# Reviewing a minibinder against a YceI-like domain

The target is a lipid/polyisoprenoid-binding YceI-like domain-containing protein from an Acidobacteriota bacterium.

Target sequence: MQLAGTWTGTLSFTFDGQPYSHTVTATIGQDQLHLTASMTLSGDWRGSLDGTLSALTVQAQLPAHITLDAPSNQPPIRCAAAFDSTSNVVVPSMTFRVDSVSFNPCADTITNVTLTLGR

Starting minibinder, 67 residues: MDYRLEQVGPNEYVIAVETDEGRKELHITLDADNKIAKMERGGTAPPNTMDEFFMLKAFRRQLAERQ

The predicted pose of the binder on its target:
């Protein structure tokens, strides 16, 4: 299974009952089972993904550590968040979900967080 | 940030702030249950996602202070 390359998708979530969405472009690198990605998102958000595939078979699981970095309402301060999530990798797609994650320093919490990547 | 809430109709509000980039506005319409039914970005420098988070928090705080 070869997953390296450019993947695109969305990051979606909820804040105060309102839906938000950012586009994502991810550059995925792969070393055997180890996947890394650098992500650029709309609105000057950035992110990363680091995970290890369960196997190199037709279907695999990818437990991953995902980071987000966003501009605050007071430049040049940036807000950081991180979460762990596992995707079933069904080429050409990955989906990571977490119920909530909080940004630091900004201290905002977003919910229903879904990162979807495809190529 | 000095967010200011203005009521512009019975269930219509604007939460706003002046910044170095320009004026940021968030226009909010509430329904009969005081839930947000509509939200629109406005101003000469419309808010980004994190601006909206802070503007929504300021909206909730200042609305509660009025009643």
């Amino acid at each position: 299974m070869q997953l390296a390359g450019t993947w695109t998708g969305t990051l979606s979530f909820t804040f105060d009952g309102q839906p938000y969405s950012h586009t994502v472009t991810a550059t995925i690198g792969q070393d055997q089972l180890h996947l890394t990605a650098s992500m650029t998102l709309s609105g000057d958000w950035r992110g990363s993904l680091d995970g290890t595939l369960s196997a190199l078979t037709v279907q695999a699981q990818l437990p991953a550590h995902i980071t987000l970095d966003a501009p605050s309402n007071q430049p040049p301060i940036r807000c950081a968040a991180a979460f762990d999530s596992t995707s079933n990798v069904v080429v050409p797609s990955m989906t990571f979900r977490v119920d909530s994650v909080s940004f630091n320093p900004c201290a905002d919490t977003i919910t229903n967080v879904t990162l979807t990547l495809g190529r | 940030m000095d967010y200011r809430l203005e009521q512009v109709g019975p269930n219509e509000y604007v939460i706003a702030v002046e910044t170095d980039e320009g004026r940021k506005e968030l226009h909010i319409t509430l329904d009969a249950d005081n839930k947000i039914a509509k939200m629109e970005r406005g101003g000469t420098a419309p808010p980004n996602t994190m601006d909206e988070f802070f503007m929504l928090k300021a909206f909730r705080r200042q609305l509660a202070e009025r009643q």

On the target, the site combines strand residues, including Phe13, Phe15, Gln18, Tyr20, His22 and Trp45, with loop residues, including Asp16, Ser72 to Gln74, Phe103 and Cys106. The binder meets it mainly through a helix, with further contacts from its N-terminus, a loop and its fourth strand.

All structures and shifts in binding described here are computed, and none has been confirmed by measurement. Each step alters the baseline, meaning the best design up to that point, and is compared with it. Changes always refer to the binder.

## The fourth strand and the middle of the helix

Step 1 is M39Y. Binder Met39, on the fourth strand, rests against target Gln18. The predicted consequence is greatly weakened binding, and the baseline stays. The variant has no reliable bound pose, so its contacts cannot be read. A rigid aromatic ring may fit poorly where a flexible chain lies comfortably.

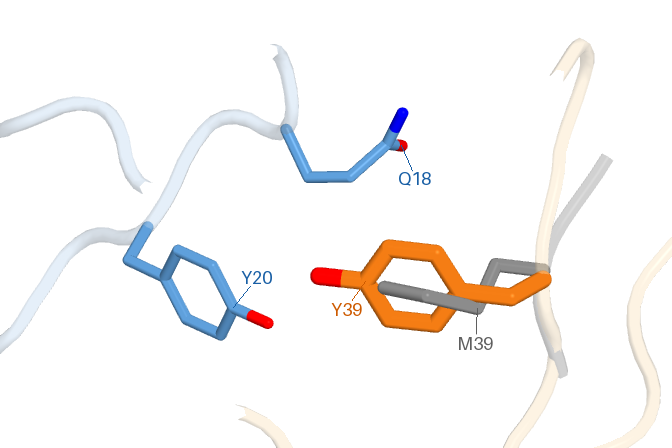
M39Y overlaid on the baseline pose near target Gln18 and Tyr20, with the old side chain gray, the new one orange and target residues blue. Dashes in these pictures mark polar contacts in a single prediction; the text goes by what most predictions agree on, which may be fewer bonds.

Step 2 is F53L. Binder Phe53, in the helix, touches target Phe13, Phe15, Tyr20, Asp108 and Ile110. For predicted binding, the change is beneficial, and it enters the baseline. Leucine keeps Phe15, Tyr20 and Asp108 but gives up Phe13 and Ile110, while binder Met1 picks up target Asn73. The shorter reach does not itself explain the gain, though a smaller hydrophobic group may let the helix settle more easily against the target's rings.

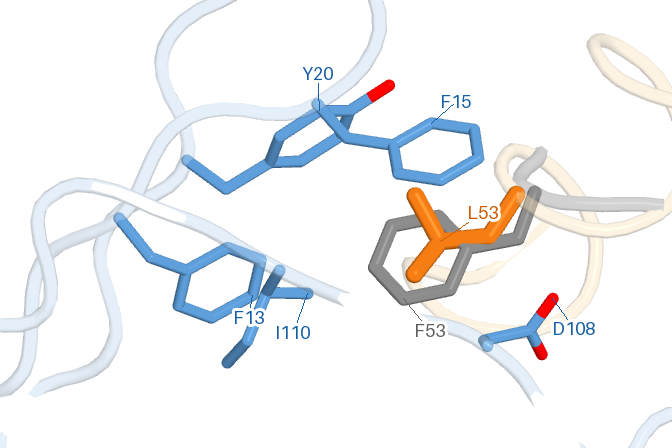
F53L with target Phe13, Phe15, Tyr20, Asp108 and Ile110.

Step 3 is F54Y. The neighboring binder residue, Phe54, lies against target Asn73 and Cys106. With this change, the binder is expected to bind worse, so Phe54 stays. Tyrosine retains both partners and also reaches target Ser72. It forms no detected hydrogen bond, so its hydroxyl may be shielded from water with nothing gained in return.

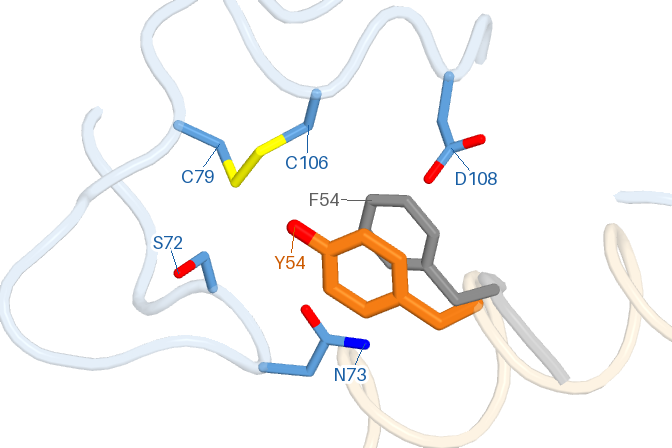
F54Y with target Ser72, Asn73, Cys79, Cys106 and Asp108.

## The first strand and the helix's later turns

Step 4 is R4T. Binder Arg4, on the first strand, has no persistent contact with the target. Predicted binding stays about where it was, and the baseline is unchanged. Threonine makes no lasting contact either, although binder Lys57 now leans on target Asp108. The position probably lies too far from the site for its charge to matter much.

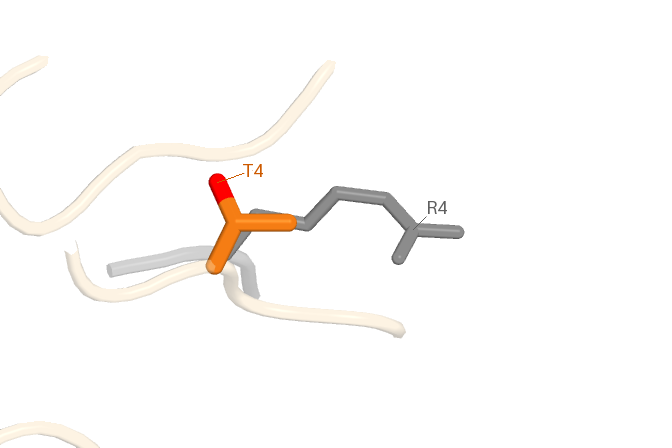
R4T, with no target residue near enough to be drawn.

Step 5 pairs L56F with R60K. Binder Leu56 contacts target Phe15, and binder Arg60 forms a salt bridge with target Asp16. The modelled interface is plausibly far less stable afterward, and neither change is kept. No dependable pose emerges. Phenylalanine could crowd Phe15, and lysine, though still positive, has less reach and fewer hydrogen-bond donors than arginine. The two effects cannot be separated.

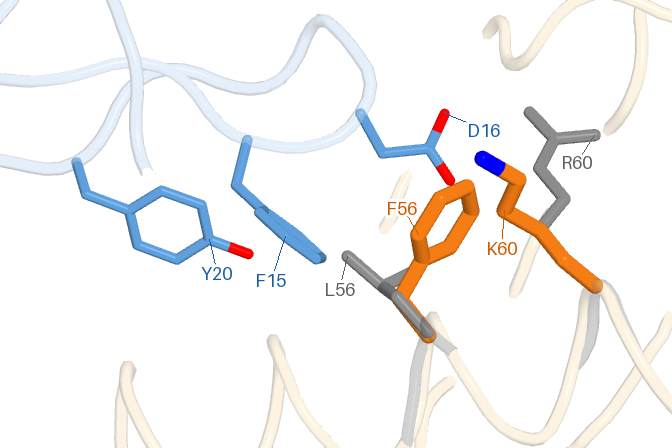
L56F and R60K overlaid on the baseline pose near target Phe15, Asp16 and Tyr20.

## Around target Asn73 and Gln18

Step 6 combines M1D and F54Q. Binder Met1 touches target Asn73, while binder Phe54 touches Asn73 and Cys106. In sum, the prediction is roughly neutral, and the baseline stands. Both new side chains hydrogen-bond to Asn73, and position 54 loses Cys106. Binder Met50 gains target Phe103, and binder Lys57 bonds to the backbone of target Ala107. These additions may offset the lost ring, but the pair does not show how either change behaves alone.

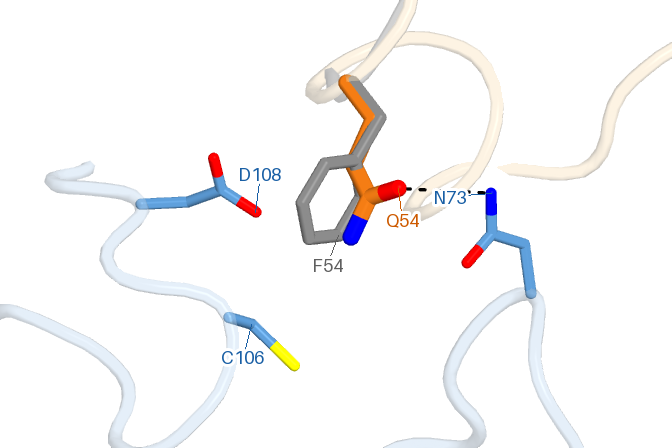
F54Q with target Asn73, Cys106 and Asp108.

Step 7 is M39K, again replacing the binder methionine beside target Gln18. The computed consequence is essentially preserved binding, and Met39 remains. Lysine lies against Gln18 much as methionine does. Taken with step 1, this suggests that a slender, flexible shape matters more here than charge.

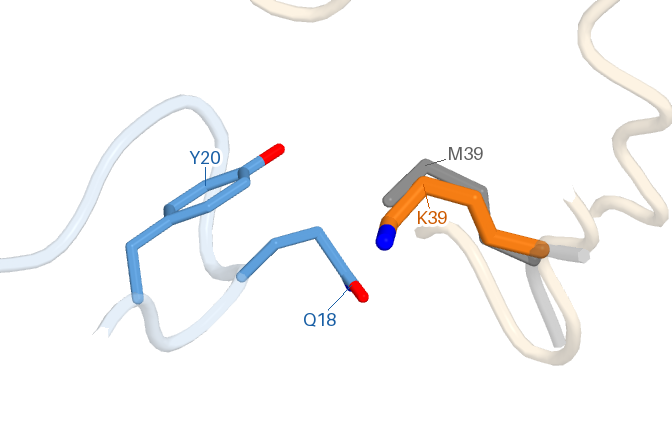
M39K with target Gln18 and Tyr20.

## The helix against the target's aromatic residues

Step 8 makes L53V and L56A together. Binder Leu53 meets target Phe15, Tyr20 and Asp108, and binder Leu56 also meets Phe15. For predicted binding, the pair is strongly detrimental, and both leucines stay. The model cannot place this variant with any certainty. Shortening both side chains plausibly leaves Phe15 poorly covered, though the share due to each is unknown.

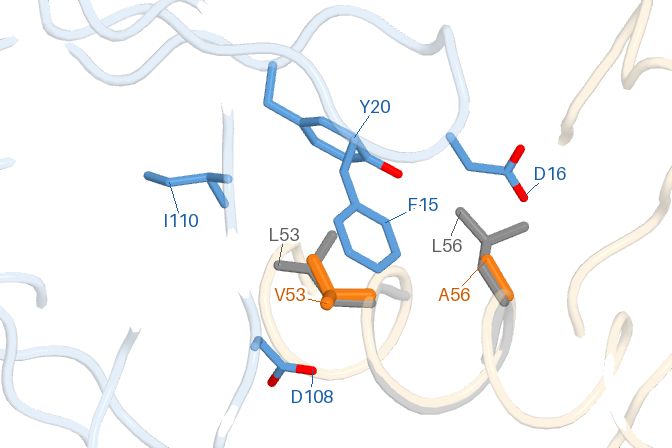
L53V and L56A overlaid on the baseline pose near target Phe15, Asp16, Tyr20, Asp108 and Ile110.

Step 9 combines T49S and L53F. Binder Thr49 nestles against target Phe13, Tyr20 and Trp45 and hydrogen-bonds to His22, while binder Leu53 contacts Phe15, Tyr20 and Asp108. If both changes are made, the binder is expected to bind much worse, so neither is adopted. Again there is no trustworthy pose. Restoring Phe53 undoes step 2, but the starting design docks with that residue and differs from this variant only at position 49. That casts suspicion on serine, which keeps threonine's hydroxyl but lacks the methyl group that could fill space among the rings.

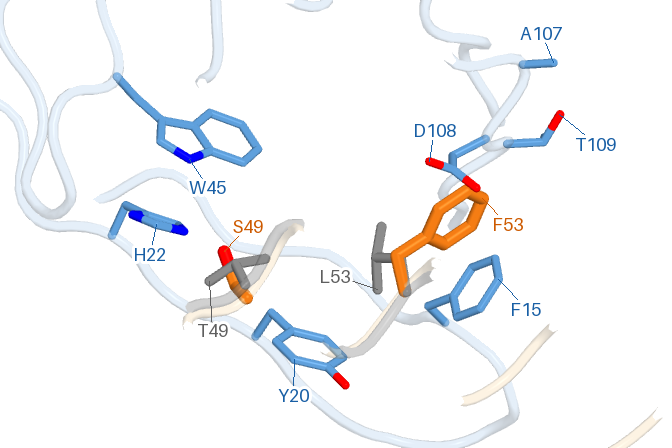
L53F and T49S overlaid on the baseline pose near target Phe15, Tyr20, His22, Trp45 and Asp108.

Step 10 joins R4T with L53I. Binder Arg4 has no lasting target partner, and binder Leu53 contacts target Phe15, Tyr20 and Asp108. Predicted binding goes up, and both changes enter the baseline. Thr4 still makes no steady contact and was neutral alone in step 4, so isoleucine is the likely cause.

Ile53 now sits among target Phe13, Phe15 and Phe103, leaving Tyr20 and Asp108. Its branch close to the backbone appears to suit this greasy cluster, with less contact between hydrocarbon and a charged group. Nearby, binder Met50 gains target Ser72 and Phe103 while leaving Ala70, and binder Asp51 gains a hydrogen bond to target Asn73. Binder Tyr3 loses its bond to Asn73, and binder Thr49 loses Phe13.

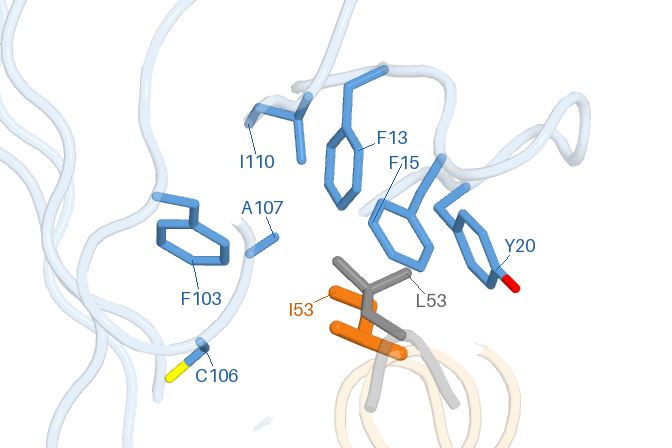
L53I with target Phe13, Phe15, Tyr20, Phe103 and Cys106.

## Binder position 54 and the target loops

Step 11 applies F54Y to the new baseline, where binder Phe54 spans target Ser72, Asn73, Gln74 and Cys106. The modelled interface is plausibly less stable, and the change is set aside. Tyrosine loses Gln74. Binder Met50 shifts from target Ser72, Phe103 and Cys106 toward Pro71, while binder Tyr3 and Thr49 regain their earlier partners. As in step 3, the hydroxyl finds no detected bond, and here it may also nudge the helix out of position.

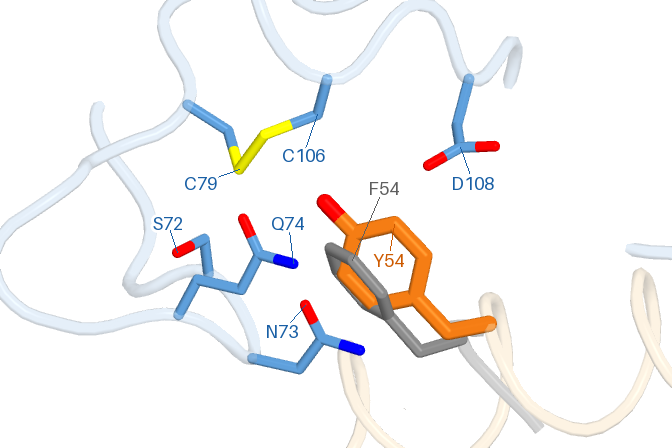
F54Y with target Ser72, Asn73, Gln74, Cys79, Cys106 and Asp108.

Step 12 is F54R, replacing the same ring between target Ser72 to Gln74 and Cys106. The prediction amounts to a large setback, and the baseline holds. Arginine touches Cys106, bonds to its backbone and forms a salt bridge with target Asp108, but it abandons Ser72 to Gln74. Binder Asp51 loses its bond to Asn73, and binder Met50 loses Ser72 and Cys106. The new polar links apparently cannot repay the lost hold on that loop.

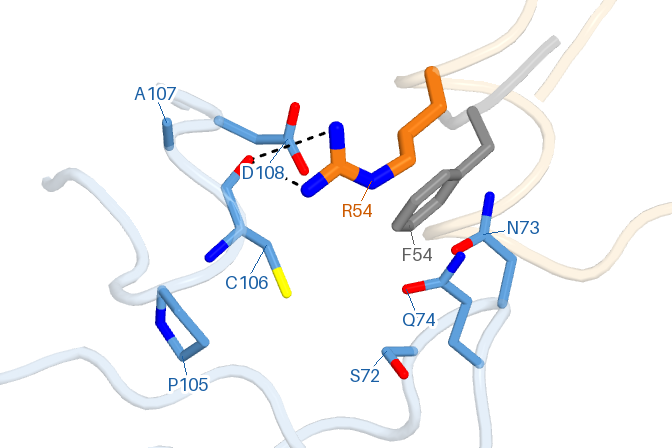
F54R with target Ser72, Asn73, Gln74, Cys106 and Asp108.

Step 13 is F54H, another substitution for the binder phenylalanine that bridges the two target loops. The expected consequence is weakened binding, so Phe54 is retained. Histidine touches and hydrogen-bonds to target Asn73 but reaches none of Ser72, Gln74 or Cys106. The bond from binder Asp51 to Asn73 disappears, as does the contact of binder Ile53 with target Phe13. The smaller, more polar ring probably cannot span the gap.

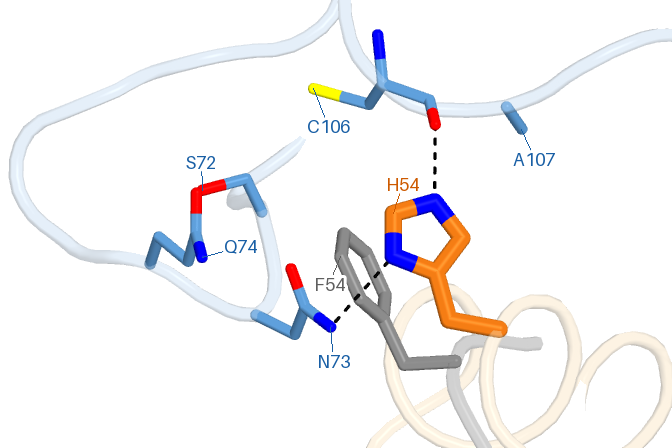
F54H with target Ser72, Asn73, Gln74, Cys106 and Ala107.

## The first turn of the helix

Step 14 is D51Y. Binder Asp51 hydrogen-bonds to target Asn73. For computed binding, the change is highly detrimental, and it is not carried forward. Tyrosine rests on Asn73 without bonding to it. Binder Met50 loses target Ser72 and Cys106, and binder Ile53 loses Phe13. Binder Tyr3 regains its bond to Asn73, evidently without compensating. Losing the compact carboxylate seems to disturb the seating of the helix.

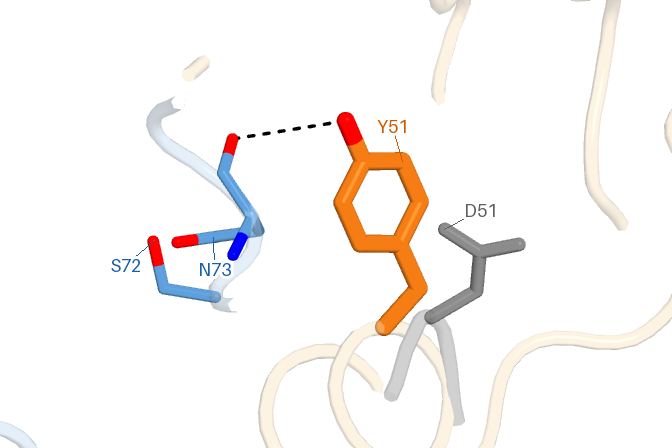
D51Y with target Ser72 and Asn73.

Step 15 combines D51T and E52L. Binder Asp51 bonds to target Asn73, and binder Glu52 both lies against and bonds to target Tyr20. With these changes, the binder is predicted to bind far worse, and both acids stay. The replacements touch the same partners but form neither hydrogen bond. Binder Ile53 also loses target Phe13 and Phe103, although binder Lys57 gains a salt bridge to target Asp108. The two acids may help orient the helix, but this step does not isolate either.

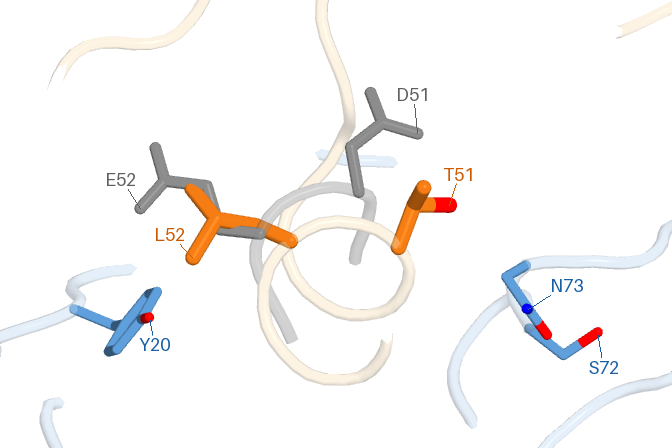
D51T and E52L with target Tyr20, Ser72 and Asn73.

Step 16 is T49I. Binder Thr49 contacts target Tyr20 and Trp45 and hydrogen-bonds to His22. Predicted binding drops sharply, and threonine stays. Isoleucine touches Tyr20 and His22 but loses the bond and the Trp45 contact. Binder Met50 moves from target Ser72, Phe103 and Cys106 toward Ala70 and Pro71. Together with step 9, this suggests that the position needs both a hydroxyl and a small, branched shape.

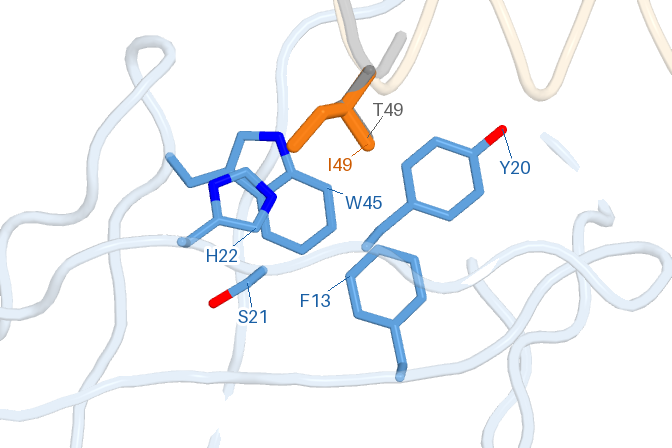
T49I with target Phe13, Tyr20, Ser21, His22 and Trp45.

## The resulting design

The best design comes from step 10 and differs from the start by R4T and F53I, the latter reached by way of leucine. It is predicted to bind far better than the starting design, and its interface is modelled with confidence.

Final sequence: MDYTLEQVGPNEYVIAVETDEGRKELHITLDADNKIAKMERGGTAPPNTMDEIFMLKAFRRQLAERQ

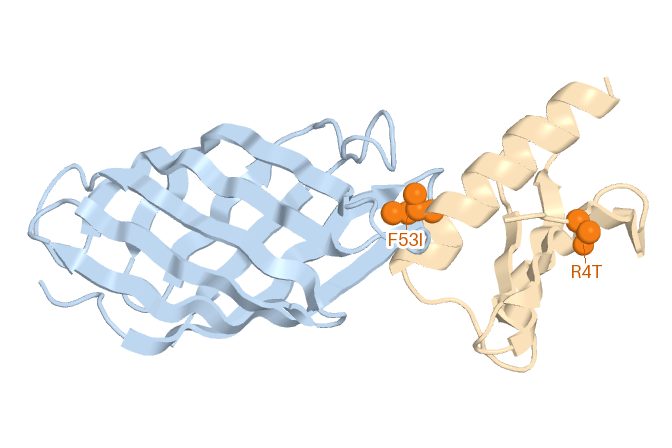
The whole final complex, with the target pale blue, the binder pale orange and the side chains that differ from the start as orange spheres.

## What this target wants

The predictions favor a helix with a closely fitted hydrophobic center. At binder position 53, isoleucine does best against target Phe13, Phe15 and Phe103, ahead of leucine and then phenylalanine. Binder Met50, never varied, contacts target Trp45, Ser72, Cys79, Phe103 and Cys106, and it shifts in several poorer variants. At binder position 54, plain phenylalanine is preferred for bridging target Ser72 to Gln74 and Cys106. Tyrosine, histidine and especially arginine fare worse, and glutamine breaks even only as tested alongside M1D.

Around that center, the models favor specific polar partners: binder Thr49 for target His22 and binder Asp51 for target Asn73. Binder Glu52 at target Tyr20, Leu56 at Phe15 and Arg60 at Asp16 are also worth keeping, though they are tested only in paired changes. Binder position 39 accepts a flexible methionine or lysine beside target Gln18, and position 4 appears to matter little.

The predictions argue against bulky rings at binder positions 39 and 51, shrinking 53 and 56 together, and trading the polar anchors for side chains that merely touch their partners. They also give no reason to seek a salt bridge to target Asp108 at the expense of the fit around Asn73 and the phenylalanine cluster.